Nanobody substitutions against a putative transcriptional modulator/regulator

Target, a putative transcriptional modulator/regulator or one domain of it: MYTGKVRDTSVDPEDAMGTDRWVSTSMPYLTPREEGQGDAWGADAAAQGRRGTQRILHAGEVAAPAEVARLLGLAEGEAVVVRRRLILLDDRPNELTDTYYPVGIARGTGLAGTAKIPGGAVTLLARLGHVGAVVREDVIADNPDDEEREILLTAPDEPVLRLTRVTVDRKGRPLQVDRMVMPALSQRLRYEIAIGNGIG

Starting nanobody, numbered sequentially along the chain: QVKLEESGGGLVQAGRSLRLSCAASEHISSNYAMGWFRQAPGKERESVAVINLYDGYTSYADSVKGRFTISRDNAKKTLYLQMNSLKPEDTAVYYCAAWDLNDFDYDSWGQGTQVTVSS

In silico complex, binder last:
């Protein structure tokens, strides 16, 4: 049963008066953390004086959706491990995310279960010998479906951002696909990209 | 754009074998996958077999596991589908595809080759 916080669609008056949206950056979530350091979301939120939590909605093996199979280099319907999480900021829905892993990587590991993973999934993958080197992200604006509106508590006309990320290791092997949905009026995605200069 | 050309289709009796070939116009880099897809009349296209070009990992639709084998010859720039123990249900147009695992928008498709399996 989903909590009553799922239905709280009120906008904080300070947010409506020009308070900045939550700004998401990718890098803290892409690197391994030492055990005992807590997860990246909680740390990122705490650094900004906020409380970041997450809740597993589902974990287990599923037939890979067509886009996921394509991005993982698998036949459609091949079994993959999914982790569906609701990401919360100050107890309010911030992001709904599905992370898919090939079963050859995730079956029989903590990735396949609902228990909290010490240090996070990226750290577990690194301990299993799977270290991401490159990500590709595709971001589109879209309308939420009814389930997404209910879970994310979007405003009646609020669009969502859909982010699809594929993570590959340095040999070009795909490790995971993330499909994320974020309420557009409360989120900002920020990318900072170093541009090479001929410093030799 | 990589161009892909399938060959090896035809009419074959159930229980027999057939090998499809897909020739690529140029070398396909290791960050790609290649695969065979099929479409029977009145049905949606479905994946049949996929190979990851970096490490050779293969995967198959449940309906063909144990009967079909995907393989590749890098020197010849050719993808193969060995189809054993063919059934009438395998009747379809078979397509070869190649796509960049790091790019969401790029696909190369062949024109297709008909496979018809008679009882």
């Amino acid at each position: 049963m989903y909590t009553g916080k799922v239905r709280d669609t009120s906008v904080d008056p300070e947010d409506a008066m020009g308070t900045d949206r939550w700004v998401s950056t990718s890098m803290p979530y892409l690197t391994p953390r030492e055990e005992g350091q807590g997860d990246a979301w909680g740390a990122d939120a705490a650094a900004q004086g906020r409380r970041g939590t997450q809740r597993i909605l589902h974990a287990g093996e599923v037939a890979a959706p067509a886009e996921v199979a394509r991005l993982l280099g698998l036949a459609e319907g091949e079994a993959v491990v999914v982790r569906r999480r609701l990401i919360l900021l100050d107890d309010r829905p911030n992001e709904l995310t599905d992370t898919y892993y090939p079963v050859g990587i995730a079956r029989g590991t903590g990735l396949a279960g609902t228990a909290k993973i010490p240090g996070g999934a990226v750290t577990l993958l690194a301990r299993l010998g799977h270290v991401g080197a490159v990500v590709r992200e595709d971001v589109i604006a879209d309308n939420p479906d009814d389930e997404e509106r209910e879970i994310l508590l979007t405003a009646p006309d609020e669009p969502v951002l859909r982010l699809t990320r594929v993570t590959v290791d340095r040999k070009g092997r795909p490790l995971q696909v993330d499909r994320m949905v974020m309420p557009a009026l409360s989120q900002r995605l920020r990318y900072e990209i170093a541009i090479g200069n001929g410093i030799g | 754009q990589v161009k892909l050309e399938e060959s090896g289709g035809g009419l074959v009796q159930a229980g027999r074998s057939l090998r499809l070939s897909c020739a690529a116009s140029e070398h396909i880099s290791s960050n790609y996958a290649m695969g065979w897809f099929r479409q029977a009349p009145g049905k949606e296209r479905e994946s049949v077999a996929v190979i990851n070009l970096y490490d050779g990992y293969t995967s198959y639709a449940d309906s063909v596991k144990g009967r079909f084998t995907i393989s590749r010859d890098n020197a010849k720039k050719t993808l193969y589908l060995q189809m054993n123990s063919l059934k009438p249900e395998d009747t379809a147009v078979y397509y070869c595809a190649a796509w960049d695992l790091n790019d969401f928008d790029y696909d190369s498709w062949g024109q297709g080759t008909q496979v018809t399996v008679s009882s």

All structures and binding effects described here are computed, and none has been measured.

1. Problem: In the starting nanobody, CDR2's Asn52 grazes target Pro174. In CDR3, Asn102 makes a backbone hydrogen bond to target Arg136 and rests on Val168, while Asp105 brushes Arg70. What follows from changing Asn52 to Arg, Asn102 to Ser and Asp105 to Tyr?

Solution: The mutant is predicted to bind more tightly and becomes the current lead, with all three substitutions carried forward. Arg52 hydrogen-bonds to the target's Leu72 backbone and lies against Gly73, Ser102 hydrogen-bonds to Arg136, and Tyr105 both packs and hydrogen-bonds with Asp138. Binder Tyr54 trades target Lys171 for Pro174. Longer side chains at 52 and 105 probably turn glancing contacts into useful ones, though the credit cannot be divided.

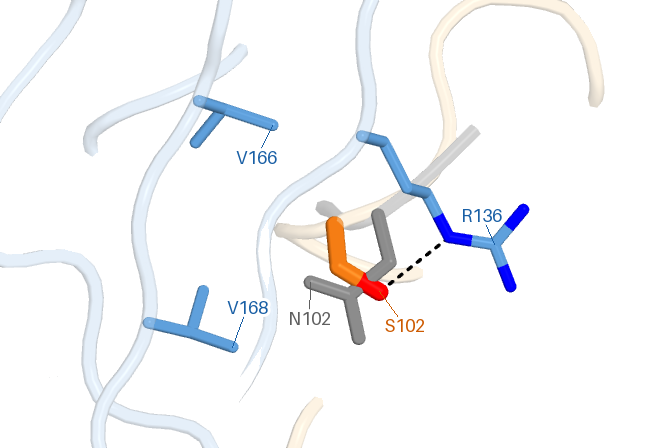
Asn102 to Ser near target Arg136, Val166 and Val168, with the old side chain gray, the new one orange and target residues blue. In every panel, a dashed line is a polar contact in that particular model; the discussion ignores those that don't recur across predictions.

2. Problem: Binder Arg52 bonds to the target's Leu72 backbone, and CDR3's Asp107 forms a salt bridge with target Arg70. Phe104, also in CDR3, makes a backbone bond to Arg70 and covers target Leu71, Arg136, Glu137, Asp138, Thr164 and Val166. What if Arg52 goes to Asn, Phe104 to Leu and Asp107 to Ser?

Solution: Predicted binding is much weaker, and no reliable complex emerges. Shortening Arg52, shrinking the ring and removing the charge that pairs with Arg70 may together cost too much.

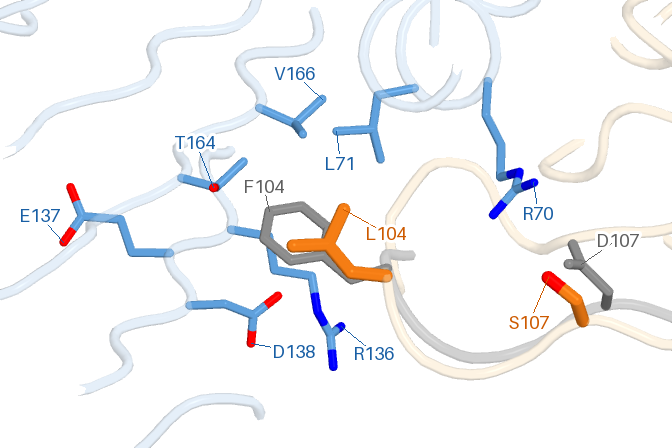
Phe104 to Leu and Asp107 to Ser, with target Arg70, Leu71, Arg136 and Val166.

3. Problem: CDR2's Val50 lies against the target's Gly73 to Ala75 loop, Phe104 covers the patch around target Leu71, and CDR3's Tyr106 makes a backbone bond to target Arg70. How do Val50 to Trp, Phe104 to Tyr and Tyr106 to Asp fare?

Solution: This mutant is predicted to bind far more weakly, and its placement is uncertain. Tryptophan may crowd the loop, or the added hydroxyl at 104 may lack a partner.

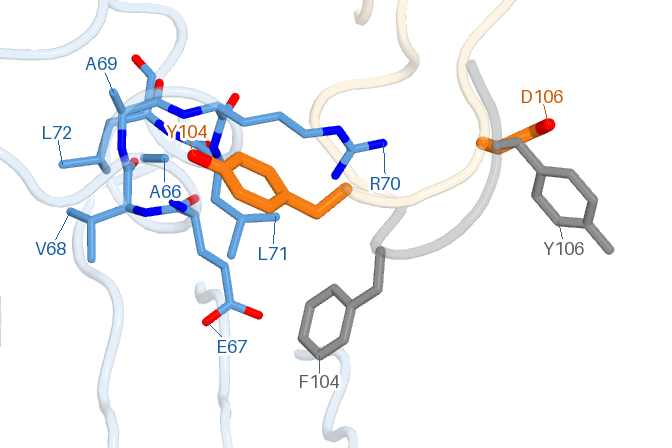
Phe104 to Tyr and Tyr106 to Asp, laid onto the earlier pose near target Glu67, Arg70 and Leu71.

4. Problem: In CDR3, Trp99 packs against target Arg70 and bonds to its backbone, Leu101 touches target Pro174, and Ser102 bonds to Arg136. What comes of Trp99 to Asp, Leu101 to Trp and Ser102 to Trp?

Solution: The prediction is for much weaker binding, without a dependable pose. Aspartate complements arginine's charge but cannot supply tryptophan's broad face, and adjacent new tryptophans may be hard to accommodate.

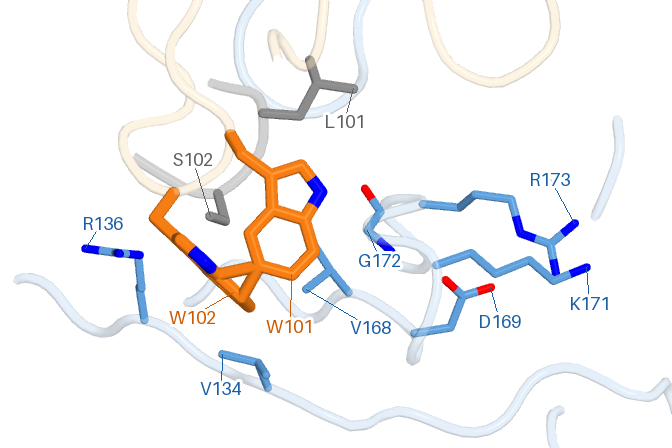
Leu101 to Trp and Ser102 to Trp, laid onto the earlier pose near target Arg136, Val168 and Arg173.

5. Problem: Binder Ser102 hydrogen-bonds to target Arg136, and its CDR3 neighbor Asp103 makes a backbone bond to target Arg70. What is the effect of Ser102 to Met with Asp103 to Tyr?

Solution: Predicted binding is about the same, so the current lead stays. Met102 reaches target Val168 and Gly172, while Tyr103 only skims Arg136. Binder Phe104 loses its Arg70 bond and its contact with Glu137 and Asp138. The methionine's packing may offset these losses.

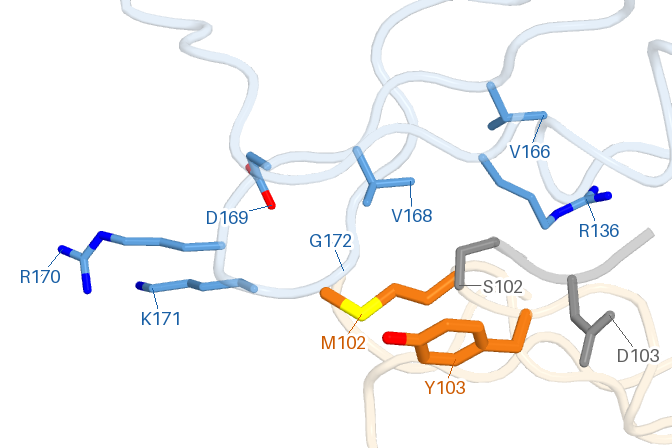
Ser102 to Met and Asp103 to Tyr beside target Arg136, Val168 and Gly172.

6. Problem: CDR1's Ala33 just reaches target Gly73, and binder Leu101 rests on target Pro174. What happens with Ala33 to Tyr and Leu101 to Gly?

Solution: The mutant is expected to bind far more weakly and finds no convincing position. Tyrosine may be too bulky beside Gly73, while glycine removes a nonpolar contact and could loosen CDR3.

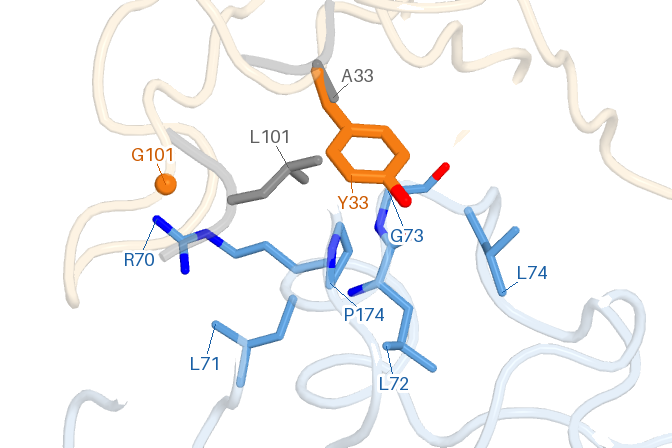
Ala33 to Tyr and Leu101 to Gly, laid onto the earlier pose near target Gly73 and Pro174.

7. Problem: CDR2's Tyr54 lies on target Arg173 and Pro174, Phe104 spans the Leu71 patch, and Tyr105 bonds to target Asp138. Where do Tyr54 to Trp, Phe104 to Leu and Tyr105 to Arg leave the nanobody?

Solution: Little changes in predicted binding, and the current lead is kept. Trp54 retains Arg173, Leu104 touches only Leu71 and Val166, and Arg105 finds no steady partner. Binder residues 52, 102 and 103 lose hydrogen bonds, while Leu101 and Ser102 gain packing on target Gly73 and Gly172, respectively. The contacts do not explain the tie well, but it suggests that Leu104 alone does not account for mutant 2.

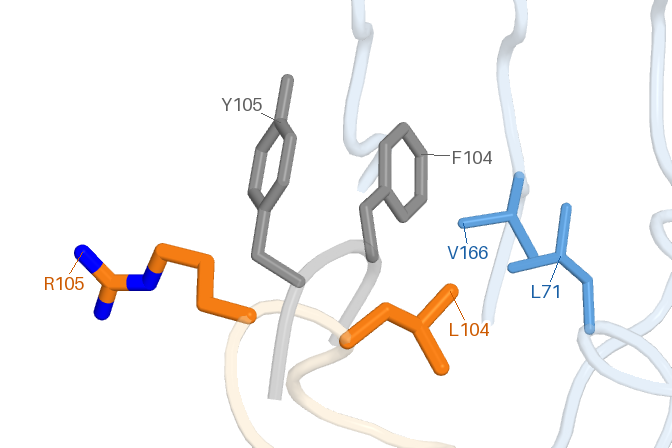
Phe104 to Leu and Tyr105 to Arg, with the old binder laid onto the new pose beside target Leu71 and Val166.

8. Problem: CDR1's Asn31 has no steady target contact, whereas binder Ser102 bonds to target Arg136. What do Asn31 to Asp and Ser102 to Asn do?

Solution: The mutant is predicted to bind about as tightly as the current lead and does not replace it. Asp31 likewise makes no lasting contact, and Asn102 packs on Arg136 without the hydrogen bond. That bond therefore seems dispensable.

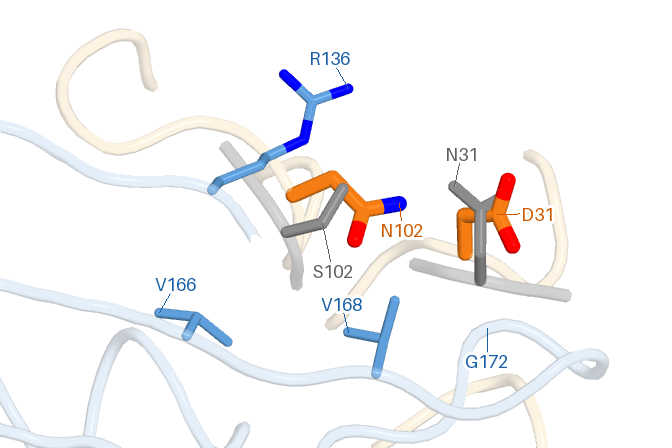
Ser102 to Asn and Asn31 to Asp, with target Arg136, Val166, Val168 and Gly172.

9. Problem: Binder Asn31 has no regular partner, Tyr54 rests on target Arg173 and Pro174, and Asp103 bonds through its backbone to target Arg70. What results from Asn31 to Leu, Tyr54 to Leu and Asp103 to Glu?

Solution: Much weaker binding is predicted, with no trustworthy pose. Positions 31 and 103 have each tolerated another substitution, so suspicion falls on losing the ring at 54, whose flat face suits packing against arginine.

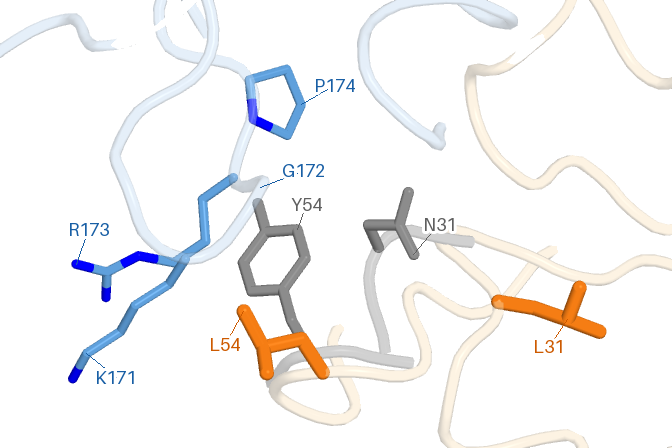
Tyr54 to Leu and Asn31 to Leu, laid onto the earlier pose with target Lys171 through Pro174.

10. Problem: Binder Arg52 and Trp99 bond to the target backbone at Leu72 and Arg70, respectively, and Tyr54 lies on target Arg173. How does the nanobody respond to Arg52 to Tyr, Tyr54 to Ile and Trp99 to Glu?

Solution: It is predicted to bind far more weakly, and the complex cannot be modelled reliably. Neither glutamate nor isoleucine offers an aromatic face, and glutamate's charged side chain cannot donate a bond to a backbone carbonyl. Any of the three substitutions could be responsible.

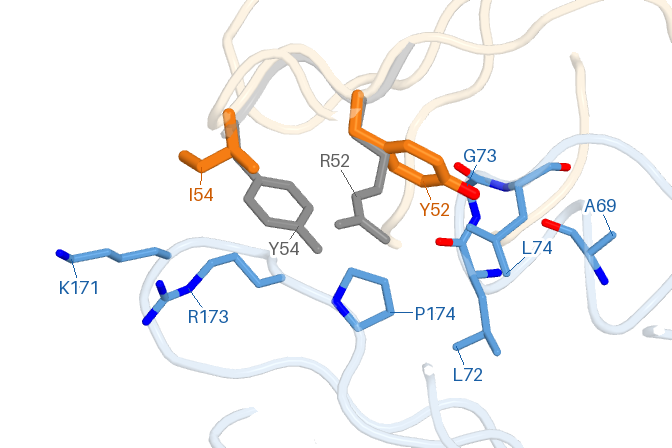
Arg52 to Tyr and Tyr54 to Ile, laid onto the earlier pose near target Leu72, Gly73 and Arg173.

11. Problem: Binder Leu101 touches target Pro174, Ser102 bonds to Arg136, and Phe104 reaches from the target's helix at Leu71 to its strands at Asp138 and Val166. What about Leu101 to Pro, Ser102 to Ala and Phe104 to Ile?

Solution: Predicted binding weakens greatly. Pro101 moves onto Leu71, Ala102 makes a backbone bond to Arg136, and Ile104 touches only the helix, at Glu67, Arg70 and Leu71. Binder Asp103 and Tyr106 lose their bonds to Arg70, as does Tyr105 to Asp138. Rigid proline and branched isoleucine may reshape CDR3, drawing position 104 off the strands.

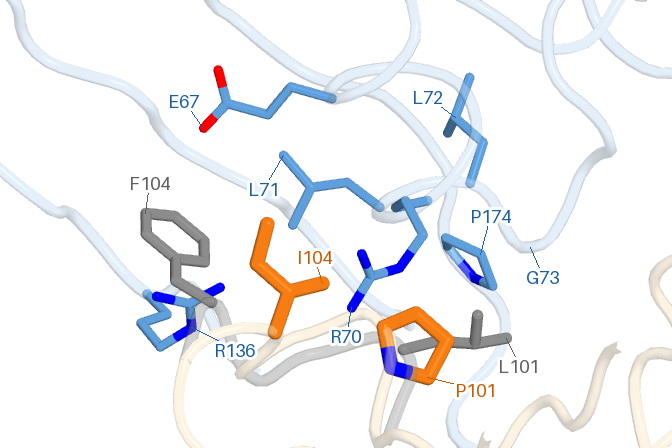
Phe104 to Ile and Leu101 to Pro among target Glu67, Arg70, Leu71 and Pro174.

12. Problem: Binder Ala33 grazes target Gly73, Tyr54 lies on Arg173 and Pro174, and Phe104 covers the patch around Leu71 and Val166. What follows from Ala33 to Gln, Tyr54 to Met and Phe104 to Glu?

Solution: This combination is predicted to bind much more weakly. Gln33 meets Gly73 and Met54 lies along target Lys171 to Arg173, but Glu104 touches only Arg70. Binder Arg52 picks up Pro174 as Leu101 loses it, and Ser102 and Tyr105 lose their hydrogen bonds. A carboxylate probably suits neither the nonpolar patch nor the nearby acidic Asp138.

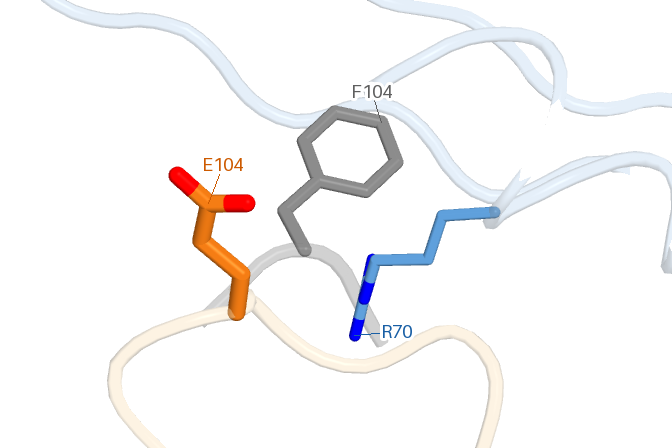
Phe104 to Glu beside target Arg70, with the old binder laid onto the new pose.

13. Problem: Binder Leu101 packs on target Pro174, and Ser102 bonds to target Arg136. What is the effect of Leu101 to Met and Ser102 to Thr?

Solution: Binding is predicted to be essentially unchanged, leaving the current lead in place. Met101 keeps Pro174 and adds Gly73, and Thr102 preserves the Arg136 bond. Similar chemistry, a flexible nonpolar chain and a small hydroxyl, apparently does the same work.

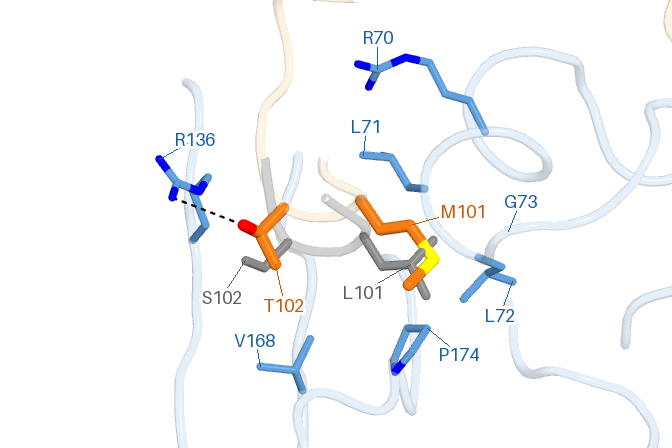
Leu101 to Met and Ser102 to Thr near target Gly73, Arg136 and Pro174.

14. Problem: Binder Asn31 has no steady contact, Val50 lies against target Gly73, Leu74 and Ala75, and Tyr105 bonds to target Asp138. How do Asn31 to His, Val50 to Leu and Tyr105 to Leu fare?

Solution: The mutant is predicted to bind far more weakly, with no well-defined pose. Since mutant 7 tolerates losing the Asp138 bond, crowding at position 50 is a plausible cause, consistent with Trp50 in mutant 3.

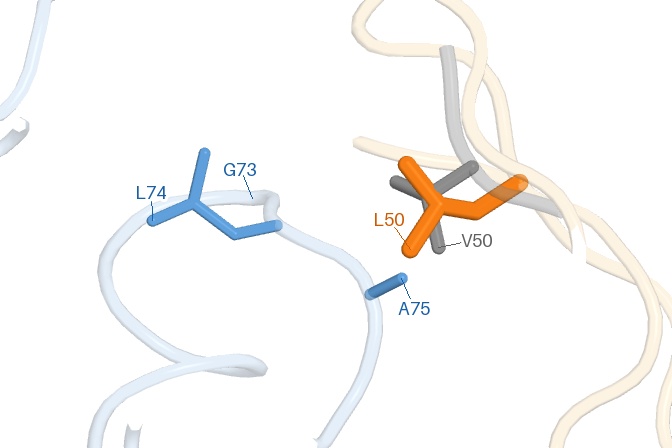
Val50 to Leu against target Gly73, Leu74 and Ala75.

15. Problem: CDR2's Gly56 has no steady target contact, while binder Phe104 spans target Leu71, Arg136 through Asp138, Thr164 and Val166. What comes of Gly56 to Asp and Phe104 to Trp?

Solution: Tighter binding is predicted, and this mutant becomes the current lead with both substitutions. Asp56 has no steady partner either. Trp104 covers the same patch except Glu137, without the backbone bond to Arg70. Binder Leu101 gains Gly73, Ser102 gains Gly172 and Asp103 gains Arg136, while Tyr54 leaves Pro174 and residues 102 and 103 each lose a hydrogen bond. The larger ring may fill the space between helix and strands better, though an indirect effect of Asp56 remains possible.

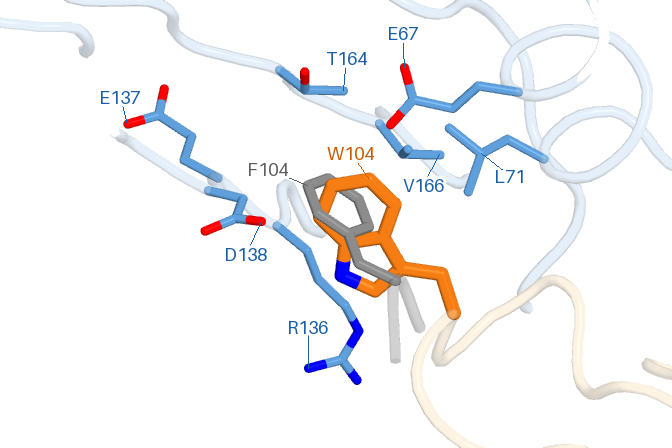
Phe104 to Trp among target Leu71, Arg136, Asp138, Thr164 and Val166.

16. Problem: Binder Arg52 bonds to the target's Leu72 backbone, and Leu101 packs on target Gly73 and Pro174. What happens with Arg52 to Tyr and Leu101 to Pro?

Solution: Predicted binding is much weaker, and no credible complex forms. Tyrosine may not reproduce arginine's bond, and proline may distort CDR3. Each also appears in an earlier weakened mutant, but neither is tested alone.

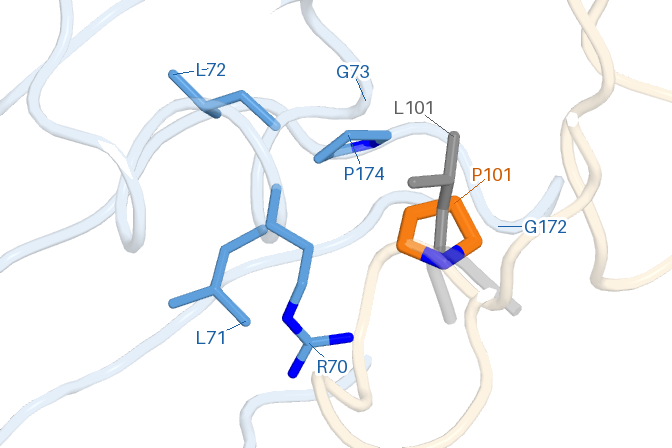
Leu101 to Pro near target Leu71, Gly73 and Pro174.

The best design overall is mutant 15, which carries Asn52 to Arg, Gly56 to Asp, Asn102 to Ser, Phe104 to Trp and Asp105 to Tyr. It is predicted to bind much more tightly than the starting nanobody, with moderate confidence in the modelled interface.

Final sequence: QVKLEESGGGLVQAGRSLRLSCAASEHISSNYAMGWFRQAPGKERESVAVIRLYDDYTSYADSVKGRFTISRDNAKKTLYLQMNSLKPEDTAVYYCAAWDLSDWYYDSWGQGTQVTVSS

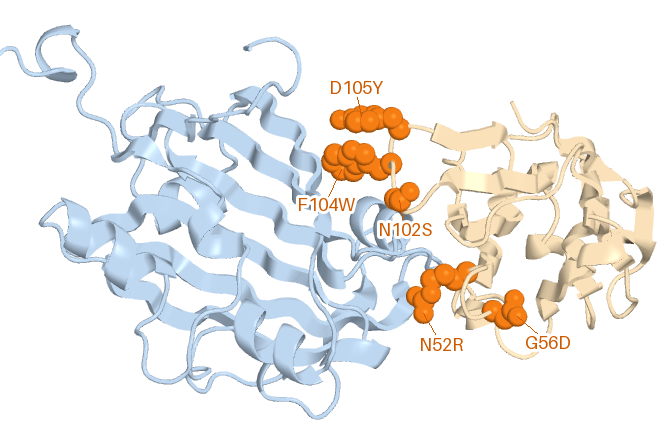
The whole final complex, with the target pale blue, the binder pale orange and side chains that differ from the start as orange spheres.

The predictions favor a large hydrophobic side chain at binder position 104, with Trp in the best design, reaching from target Leu71 to Arg136, Asp138, Thr164 and Val166. They favor holding target Arg70 with Trp99 and Asp107, bonding Arg52 to the Leu72 backbone, setting an aromatic residue at 54 against Arg173, and placing Leu or Met at 101 against Pro174. Along target Gly73 to Glu78, the binder keeps compact Val50, Tyr57, and the backbone-binding Ser47 and Ser59, although 47, 57 and 59 are never varied. Position 102 accepts Ser, Thr, Asn or Met.

Because substitutions always come in groups, the warnings are inferences. The predictions disfavor larger residues at 33 and 50, Tyr at 52, nonaromatic residues at 54, acids at 99, Gly, Pro or Trp at 101, and Glu, Ile or Tyr at 104.